# Side-chain changes in a minibinder against a DUF2293 protein

The target was a DUF2293 domain-containing protein from Hyphomicrobiales.

Target sequence: MNAPTGRRRAIAKALTALLPVAPYSDMERIREDAASRHLKTLPPTIAVWLATVAHVRHVHTDYEKLLAEGYDRDAARFFVVNDINAWLTKWRATRLLDPDDDDA

Starting binder: GFTEEQKQQVLDLLQEMADILAGHKQAHRFLVSIHRRVASQPDLERVQEIGQKAVGIFEEAGNPEPEFQEKLAELKRVVA

Backbone model:
């Protein structure tokens, strides 16, 4: 049984700073995703950001429905940027997607 | 209903809009992607729906470029 790692603590701290009022169920899922193996080489703040955006996109937007309708990744991602930012604003997130600068 | 001539107008407008936004990476990629999807779509009602959806996204964004807004308004009229 592993004790909490310094990285898991840093992820939790970064997540609370990023999403001060998000629901606990969303935060628990994002924390687990940010700690996943495919993100473990990234700084915790970046891993938390990427996990947050991916979570909101897949759970709270029509992204998967758009892909099923035949839109490709670039179109589906752009269609939902405003929806992602609406959710992030609702949660008082300290960062929003910028479609000109971020890989939304 | 929606016609092949209107589909060609949609393709032309999407190309012009993509050219105007060539320096706006994700918006440009979106317009190129939509153009490709419309070009390969034989169902004219589906083309109209795709065009309406694309108009809606840019109306929400409030793009300040006057030339883009003119083309967006024209696209909206075509797919209305």
């Amino acid at each position: 049984m592993n004790a909490p790692t310094g990285r898991r603590r840093a992820i939790a701290k970064a997540l609370t700073a990023l999403l001060p009022v998000a629901p606990y169920s969303d935060m628990e899922r994002i924390r687990e995703d940010a700690a996943s193996r495919h993100l473990k080489t990234l700084p915790p703040t970046i891993a938390v950001w990427l996990a947050t955006v991916a979570h909101v996109r897949h759970v709270h937007t029509d992204y998967e429905k758009l892909l099923a309708e035949g839109y490709d990744r670039d179109a589906a991602r752009f269609f939902v940027v405003n929806d992602i930012n609406a959710w992030l604003t609702k949660w008082r997130a300290t960062r929003l997607l910028d479609p000109d600068d971020d890989d939304a | 209903g929606f016609t092949e001539e209107q589909k060609q107008q949609v393709l032309d407008l999407l190309q012009e809009m993509a050219d105007i936004l060539a320096g706006h990476k994700q918006a440009h990629r979106f317009l190129v992607s939509i153009h490709r999807r419309v070009a390969s779509q034989p169902d004219l009602e589906r083309v109209q729906e795709i065009g309406q959806k694309a108009v809606g996204i840019f109306e929400e964004a409030g793009n300040p470029e006057p030339e883009f807004q003119e083309k967006l308004a024209e696209l909206k009229r075509v797919v209305a």

All structures and binding effects here were computed rather than measured, so experiments might show something different.

## p.Phe30Leu

Phe30, in the binder's second helix, lay against target Ala75, Phe78 and Phe79. Leucine there made a far poorer predicted binder than the starting design. The variant could not be placed reliably on the target, perhaps because leucine covers less of this hydrophobic patch than a ring does.

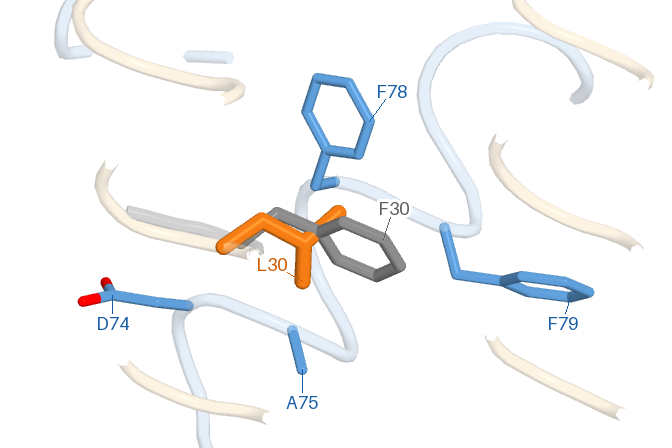
Binder p.Phe30Leu (old side chain gray, new orange) beside target Ala75, Phe78 and Phe79 (blue). The close-ups each come from a single predicted structure, whose polar contacts are dashed; the description keeps to bonds found in a majority of the models.

## p.Gln26Met and p.Ala61Tyr

Binder Gln26, in helix 2, touched target Phe78, Pro99 and Ala104 and hydrogen-bonded to the backbone of Pro99 and Asp102. Binder Ala61, in helix 3, only grazed target Asn82. Together, the changes were predicted to strengthen binding, and this design became the running best.

Met26 settled against target Arg77, Phe78, Val81 and Pro99, with a main-chain hydrogen bond to the proline. Tyr61 reached target Phe78 and Pro99 and hydrogen-bonded to Asp100. Elsewhere, binder Arg29 gained a salt bridge to target Asp74, while binder Arg46 lost its bridge to target Glu69 and binder Ile50 eased off target Tyr71. Fuller burial of the target's Phe78 and Pro99 may explain the gain, though neither change can be credited alone.

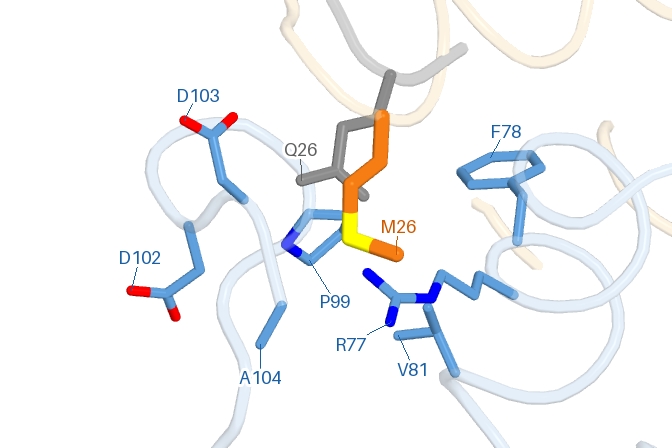
Binder p.Gln26Met among target Arg77, Phe78, Val81 and Pro99.

## p.Met26Ile

Isoleucine replaced the binder's Met26, which contacted target Arg77, Phe78, Val81 and Pro99. The change was computed to be unfavorable. Ile26 kept the main-chain bond and added target Leu97 and Asp102 but lost Val81, suggesting that a flexible, unbranched chain fitted this site better.

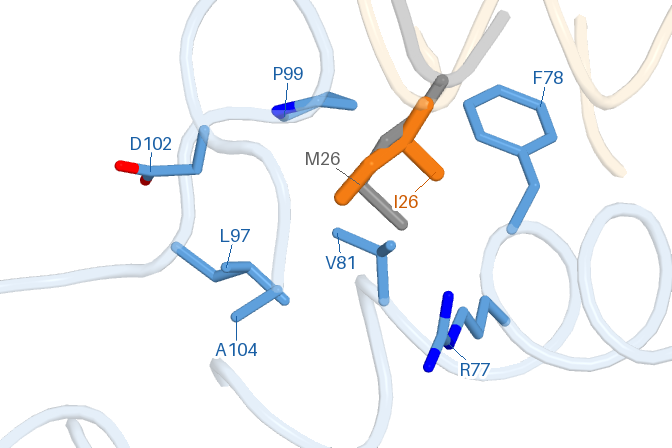
Binder p.Met26Ile with target Phe78, Val81, Leu97 and Pro99.

## p.His24Tyr

His24, in a binder loop, rested on target Asp100 and hydrogen-bonded to it. Tyrosine left predicted binding about the same and was not kept. It held the contact without the hydrogen bond, while binder Ile50 returned to target Tyr71, so the bond was probably dispensable.

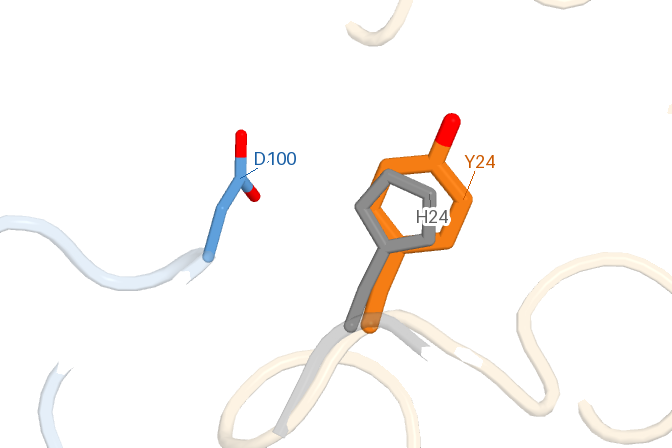
Binder p.His24Tyr beside target Asp100.

## p.Ile34Val

In the running best, Ile34 of helix 2 leaned on target Tyr71. Shortening it to valine was expected to reduce affinity sharply. Val34 made no lasting target contact, and binder Met26 lost target Arg77, Val81 and its bond to Pro99. New contacts, from Met26 to target Asp100 and a salt bridge from binder Lys25 to target Asp102, did not compensate. Removing one carbon apparently altered how the whole helix sat.

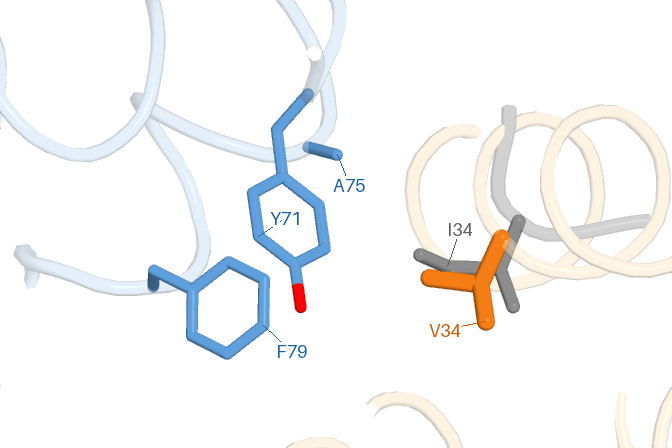
Binder p.Ile34Val near target Tyr71, Ala75 and Phe79.

## p.Phe30Ile

Isoleucine took the place of binder Phe30, the ring spanning target Ala75, Phe78 and Phe79. This was predicted to weaken binding greatly. As with leucine, no dependable complex emerged, implying that hydrophobicity without the ring's size and flatness was insufficient.

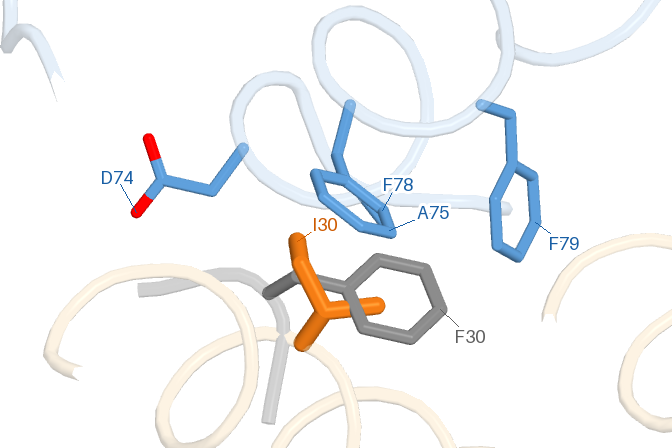
Binder p.Phe30Ile facing target Ala75, Phe78 and Phe79.

## p.Arg37His

Binder Arg37, in helix 2, lay over target Gly70 and Tyr71 and hydrogen-bonded to the backbone of Glu69. Histidine was computed to be roughly neutral, so arginine stayed. His37 kept the packing without the bond, and binder Ser33 picked up target Ala75. Covering this surface seemed to matter more than carrying a charge.

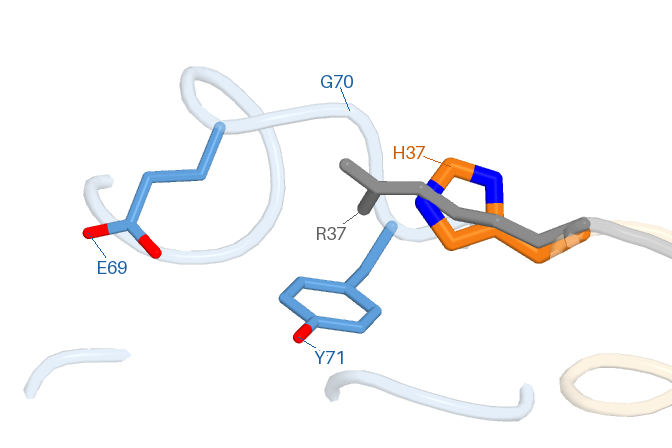
Binder p.Arg37His over target Glu69, Gly70 and Tyr71.

## p.Glu60Tyr

Glu60, in the binder's third helix, hydrogen-bonded to target Asn82. Expected affinity hardly moved with tyrosine, and the running best stood. The ring rested against the same asparagine, apparently trading a polar contact for packing of similar worth.

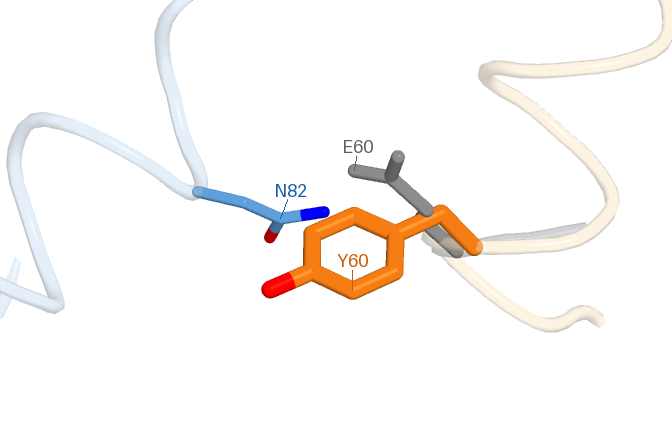
Binder p.Glu60Tyr next to target Asn82.

## p.His24Gln

Glutamine replaced binder His24, the loop residue bonded to target Asp100. The result was a comparable predicted binder and was set aside. Gln24 scarcely reached the aspartate, while binder Ile50 again met target Tyr71. As with tyrosine, little seemed to depend on the loop's hydrogen bond.

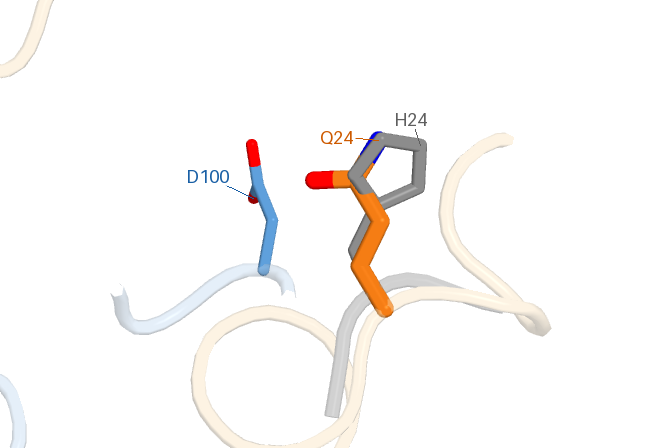
Binder p.His24Gln beside target Asp100.

## p.Ser33Lys

The small Ser33, in binder helix 2, hydrogen-bonded to target Asp72. Lysine was computed to be strongly unfavorable, despite offering the opposite charge to that aspartate. No credible binding arrangement was found; there may have been too little room for a long side chain.

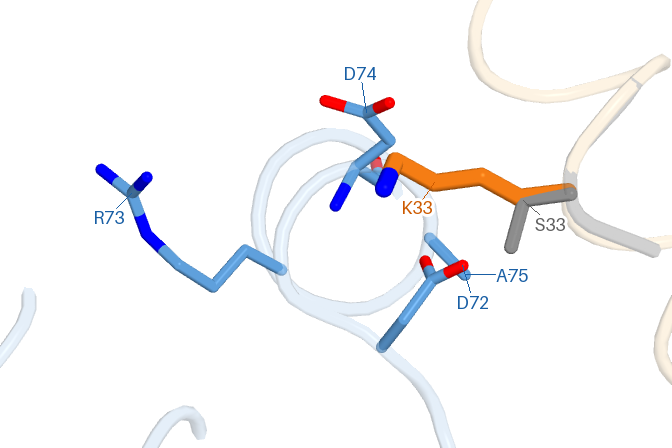
Binder p.Ser33Lys, laid onto the earlier design's pose, near target Asp72 and Ala75.

## p.Ile50Arg

Ile50, in binder helix 3, only brushed target Tyr71. With arginine there, the design was a much poorer predicted binder. Its position on the target was uncertain, and so light a contact does not explain the loss. A long, charged chain might have disturbed the interface or the binder's own packing.

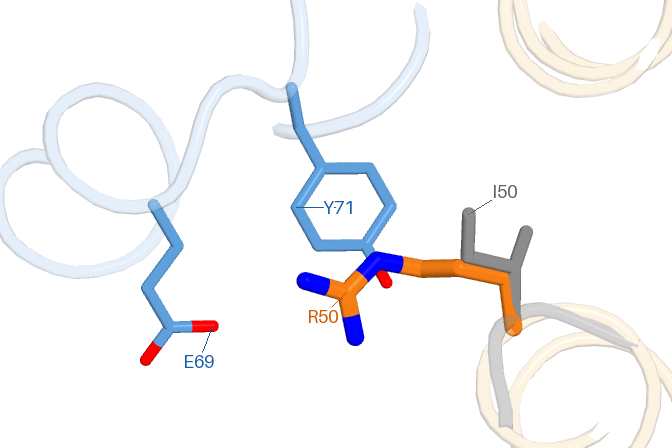
Binder p.Ile50Arg, overlaid on the earlier design's pose, with target Glu69 and Tyr71.

## p.Ile57Val

Binder Ile57, also in helix 3, sat against target Phe78 and Phe79. Valine had little effect on predicted binding and was not adopted. It still touched both rings, so the extra carbon appeared unnecessary.

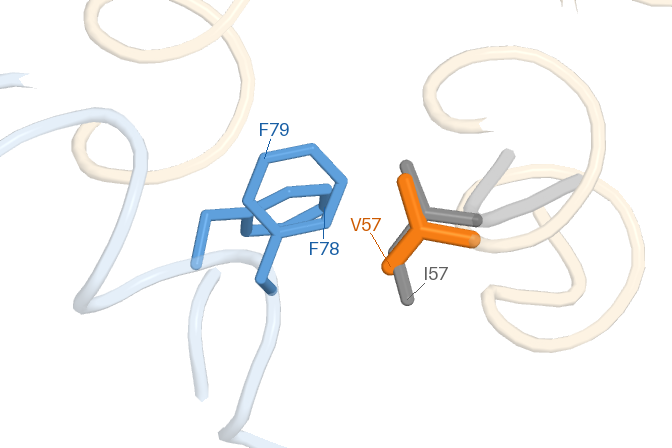
Binder p.Ile57Val against target Phe78 and Phe79.

## p.Arg37Phe

Phenylalanine replaced binder Arg37, which covered target Gly70 and Tyr71 and bonded to the Glu69 backbone. The change was expected to enhance affinity and joined the running best. Phe37 covered the same two residues without the hydrogen bond. Glycine leaves its backbone exposed, and a flat, nonpolar ring probably suited that surface and the adjacent tyrosine better than arginine or histidine did. Binder Ile50 also regained target Tyr71, though that had happened in neutral designs too.

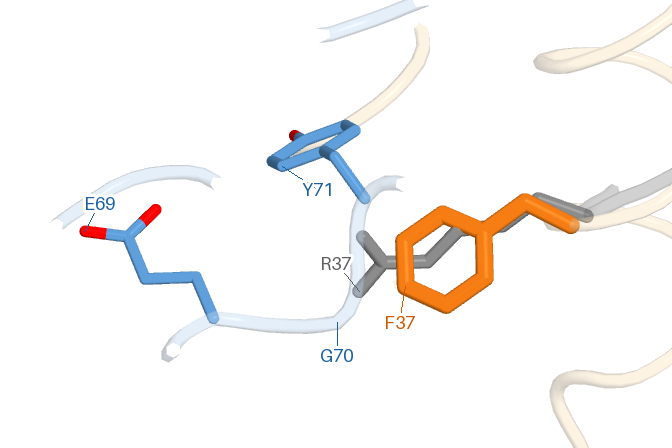
Binder p.Arg37Phe over target Glu69, Gly70 and Tyr71.

## p.Met26Phe and p.Phe37Ile

This design altered binder Met26, which touched target Arg77, Phe78, Val81 and Pro99, and binder Phe37, which covered target Gly70 and Tyr71. The pair was predicted to weaken binding substantially. Phe26 gained target Asp102 but lost Val81 and Pro99, including the main-chain bond, and Ile37 held only target Tyr71. Poorer fit at either site, or both, could have been responsible.

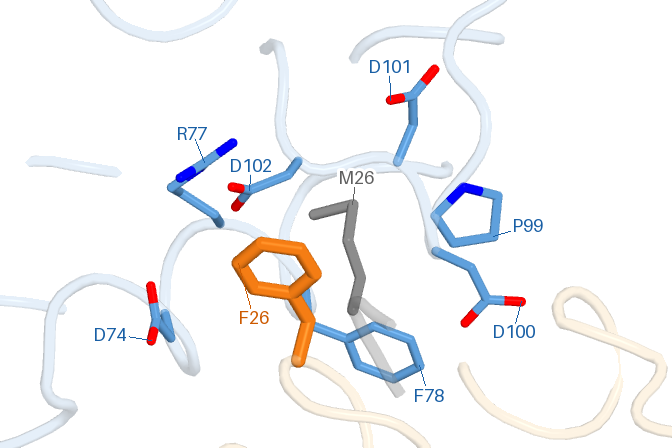
Binder p.Met26Phe among target Arg77, Phe78, Pro99 and Asp102.

## p.Met26Arg and p.Ile34Val

Binder Met26, set among target Arg77, Phe78, Val81 and Pro99, was changed along with binder Ile34, which now touched target Tyr71 and Phe79. A poorer predicted binder resulted.

Arg26 kept target Phe78 and Pro99, reached Asp100 and Asp101, and bonded to the Ala104 backbone, but brought its positive charge close to Arg77. Val34 merely skimmed target Ala75. Binder Arg46 regained its salt bridge to target Glu69, and binder Tyr61 bonded to the backbone of target Phe78. Repulsion and lost packing plausibly outweighed these additions.

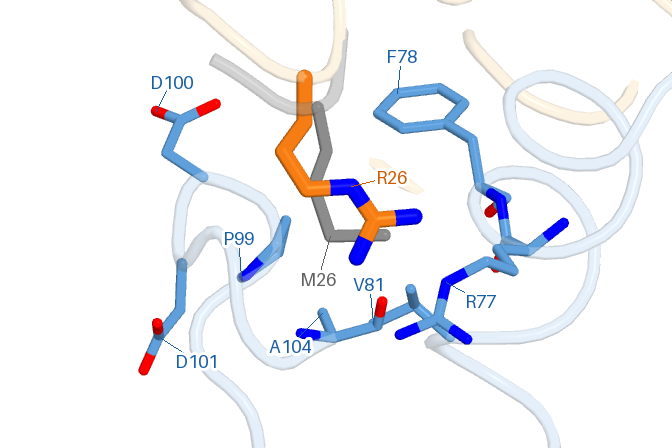
Binder p.Met26Arg with target Arg77, Phe78, Asp100 and Asp101.

## p.Ile57Ala

Binder Ile57, on target Phe78 and Phe79, was cut back to alanine. Computed binding was essentially unchanged, and isoleucine was retained. Even Ala57 touched both rings, although binder Glu60 lost its bond to target Asn82. The helix probably lay close enough for a methyl group to suffice.

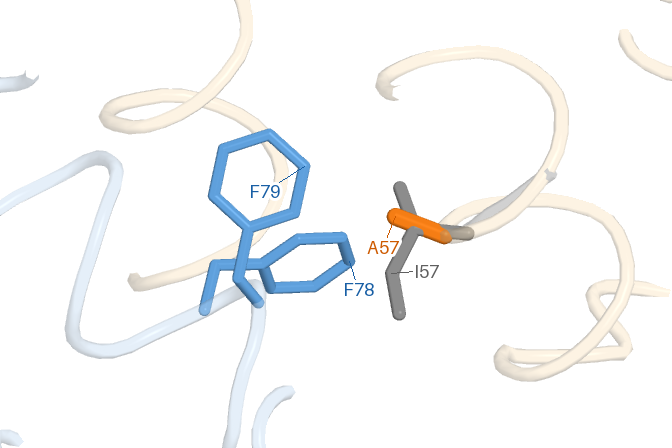
Binder p.Ile57Ala against target Phe78 and Phe79.

## p.Met26Ile and p.Ser33Trp

Binder Met26 contacted target Arg77, Phe78, Val81 and Pro99, while binder Ser33 bonded to target Asp72 and touched Ala75. Changing both was expected to reduce affinity severely. No trustworthy complex was obtained. Isoleucine had already been unfavorable alone, and tryptophan may have added crowding of the kind suspected for lysine.

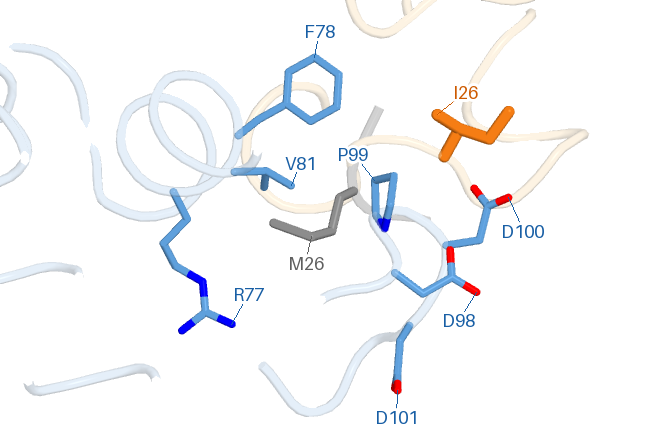
Binder p.Met26Ile, placed on the earlier design's pose, near target Arg77, Phe78, Val81 and Pro99.

## p.Phe30Met and p.Ala54Lys

Binder Phe30 spanned target Ala75, Phe78 and Phe79, and Ala54, in binder helix 3, just reached the last of these. The two changes were computed to be highly unfavorable together. The binder found no convincing position. Losing the ring fits the earlier results at position 30, but a lysine beside target Phe79 could also have contributed.

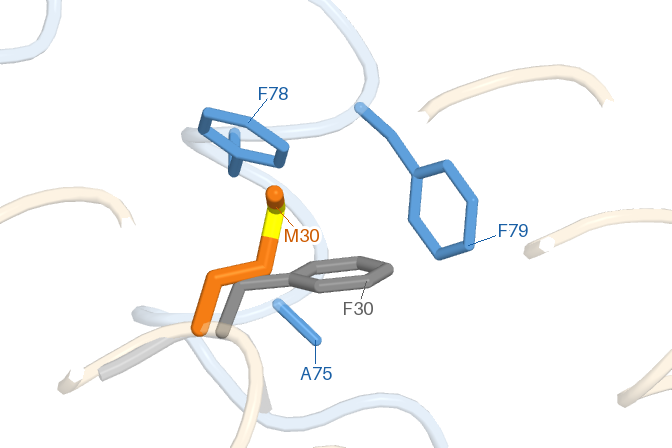
Binder p.Phe30Met, superposed on the earlier design's pose, with target Ala75, Phe78 and Phe79.

## p.Phe58Leu

Phe58, in binder helix 3, rested on target Phe78. Leucine made a better predicted binder and was carried forward. Leu58 kept that contact, while binder Met26 added target Asp102 and Ala104. The smaller residue may have let its neighbors settle more closely, although its own contacts do not explain the gain.

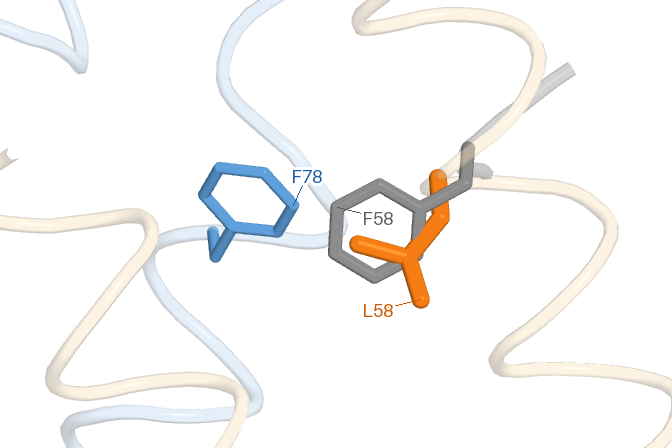
Binder p.Phe58Leu beside target Phe78.

## p.Gln26Met, p.Arg37Phe, p.Phe58Leu and p.Ala61Tyr together

The best design overall carried these four changes and was a far better predicted binder than the start, with a confidently modelled interface.

Final binder: GFTEEQKQQVLDLLQEMADILAGHKMAHRFLVSIHRFVASQPDLERVQEIGQKAVGILEEYGNPEPEFQEKLAELKRVVA

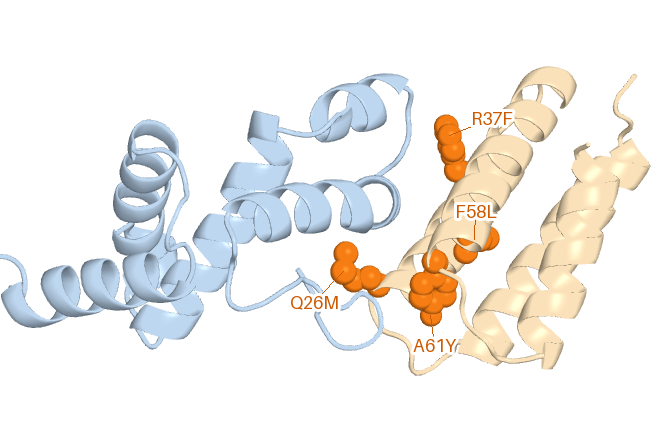
The final complex, with the target pale blue, the binder pale orange and side chains that differ from the start as orange spheres.

## What this target wants from a binder

The predictions favored close nonpolar packing around target Tyr71, Phe78 and Phe79. Binder helix 2 carried much of it, with phenylalanine at 30, the full reach of isoleucine at 34, a nonpolar ring at 37, and a flexible methionine at 26 between target Val81 and Pro99. On helix 3, they favored leucine over phenylalanine at 58. Tyrosine at 61 combined packing with a hydrogen bond to target Asp100, though its effect was never isolated.

Near target Asp72, the preferred design had a small hydrogen-bonding serine at binder position 33 and a salt bridge from binder Arg36, which was never varied. Binder positions 24, 57 and 60 tolerated the changes tried, without predicted benefit.

The predictions argued against removing the binder's ring at 30, shortening 34, or putting isoleucine at 26, bulk at 33 or arginine at 50. Although the site was rich in acidic residues, every design that introduced a lysine or arginine was a poorer predicted binder, suggesting that fit mattered more than added positive charge.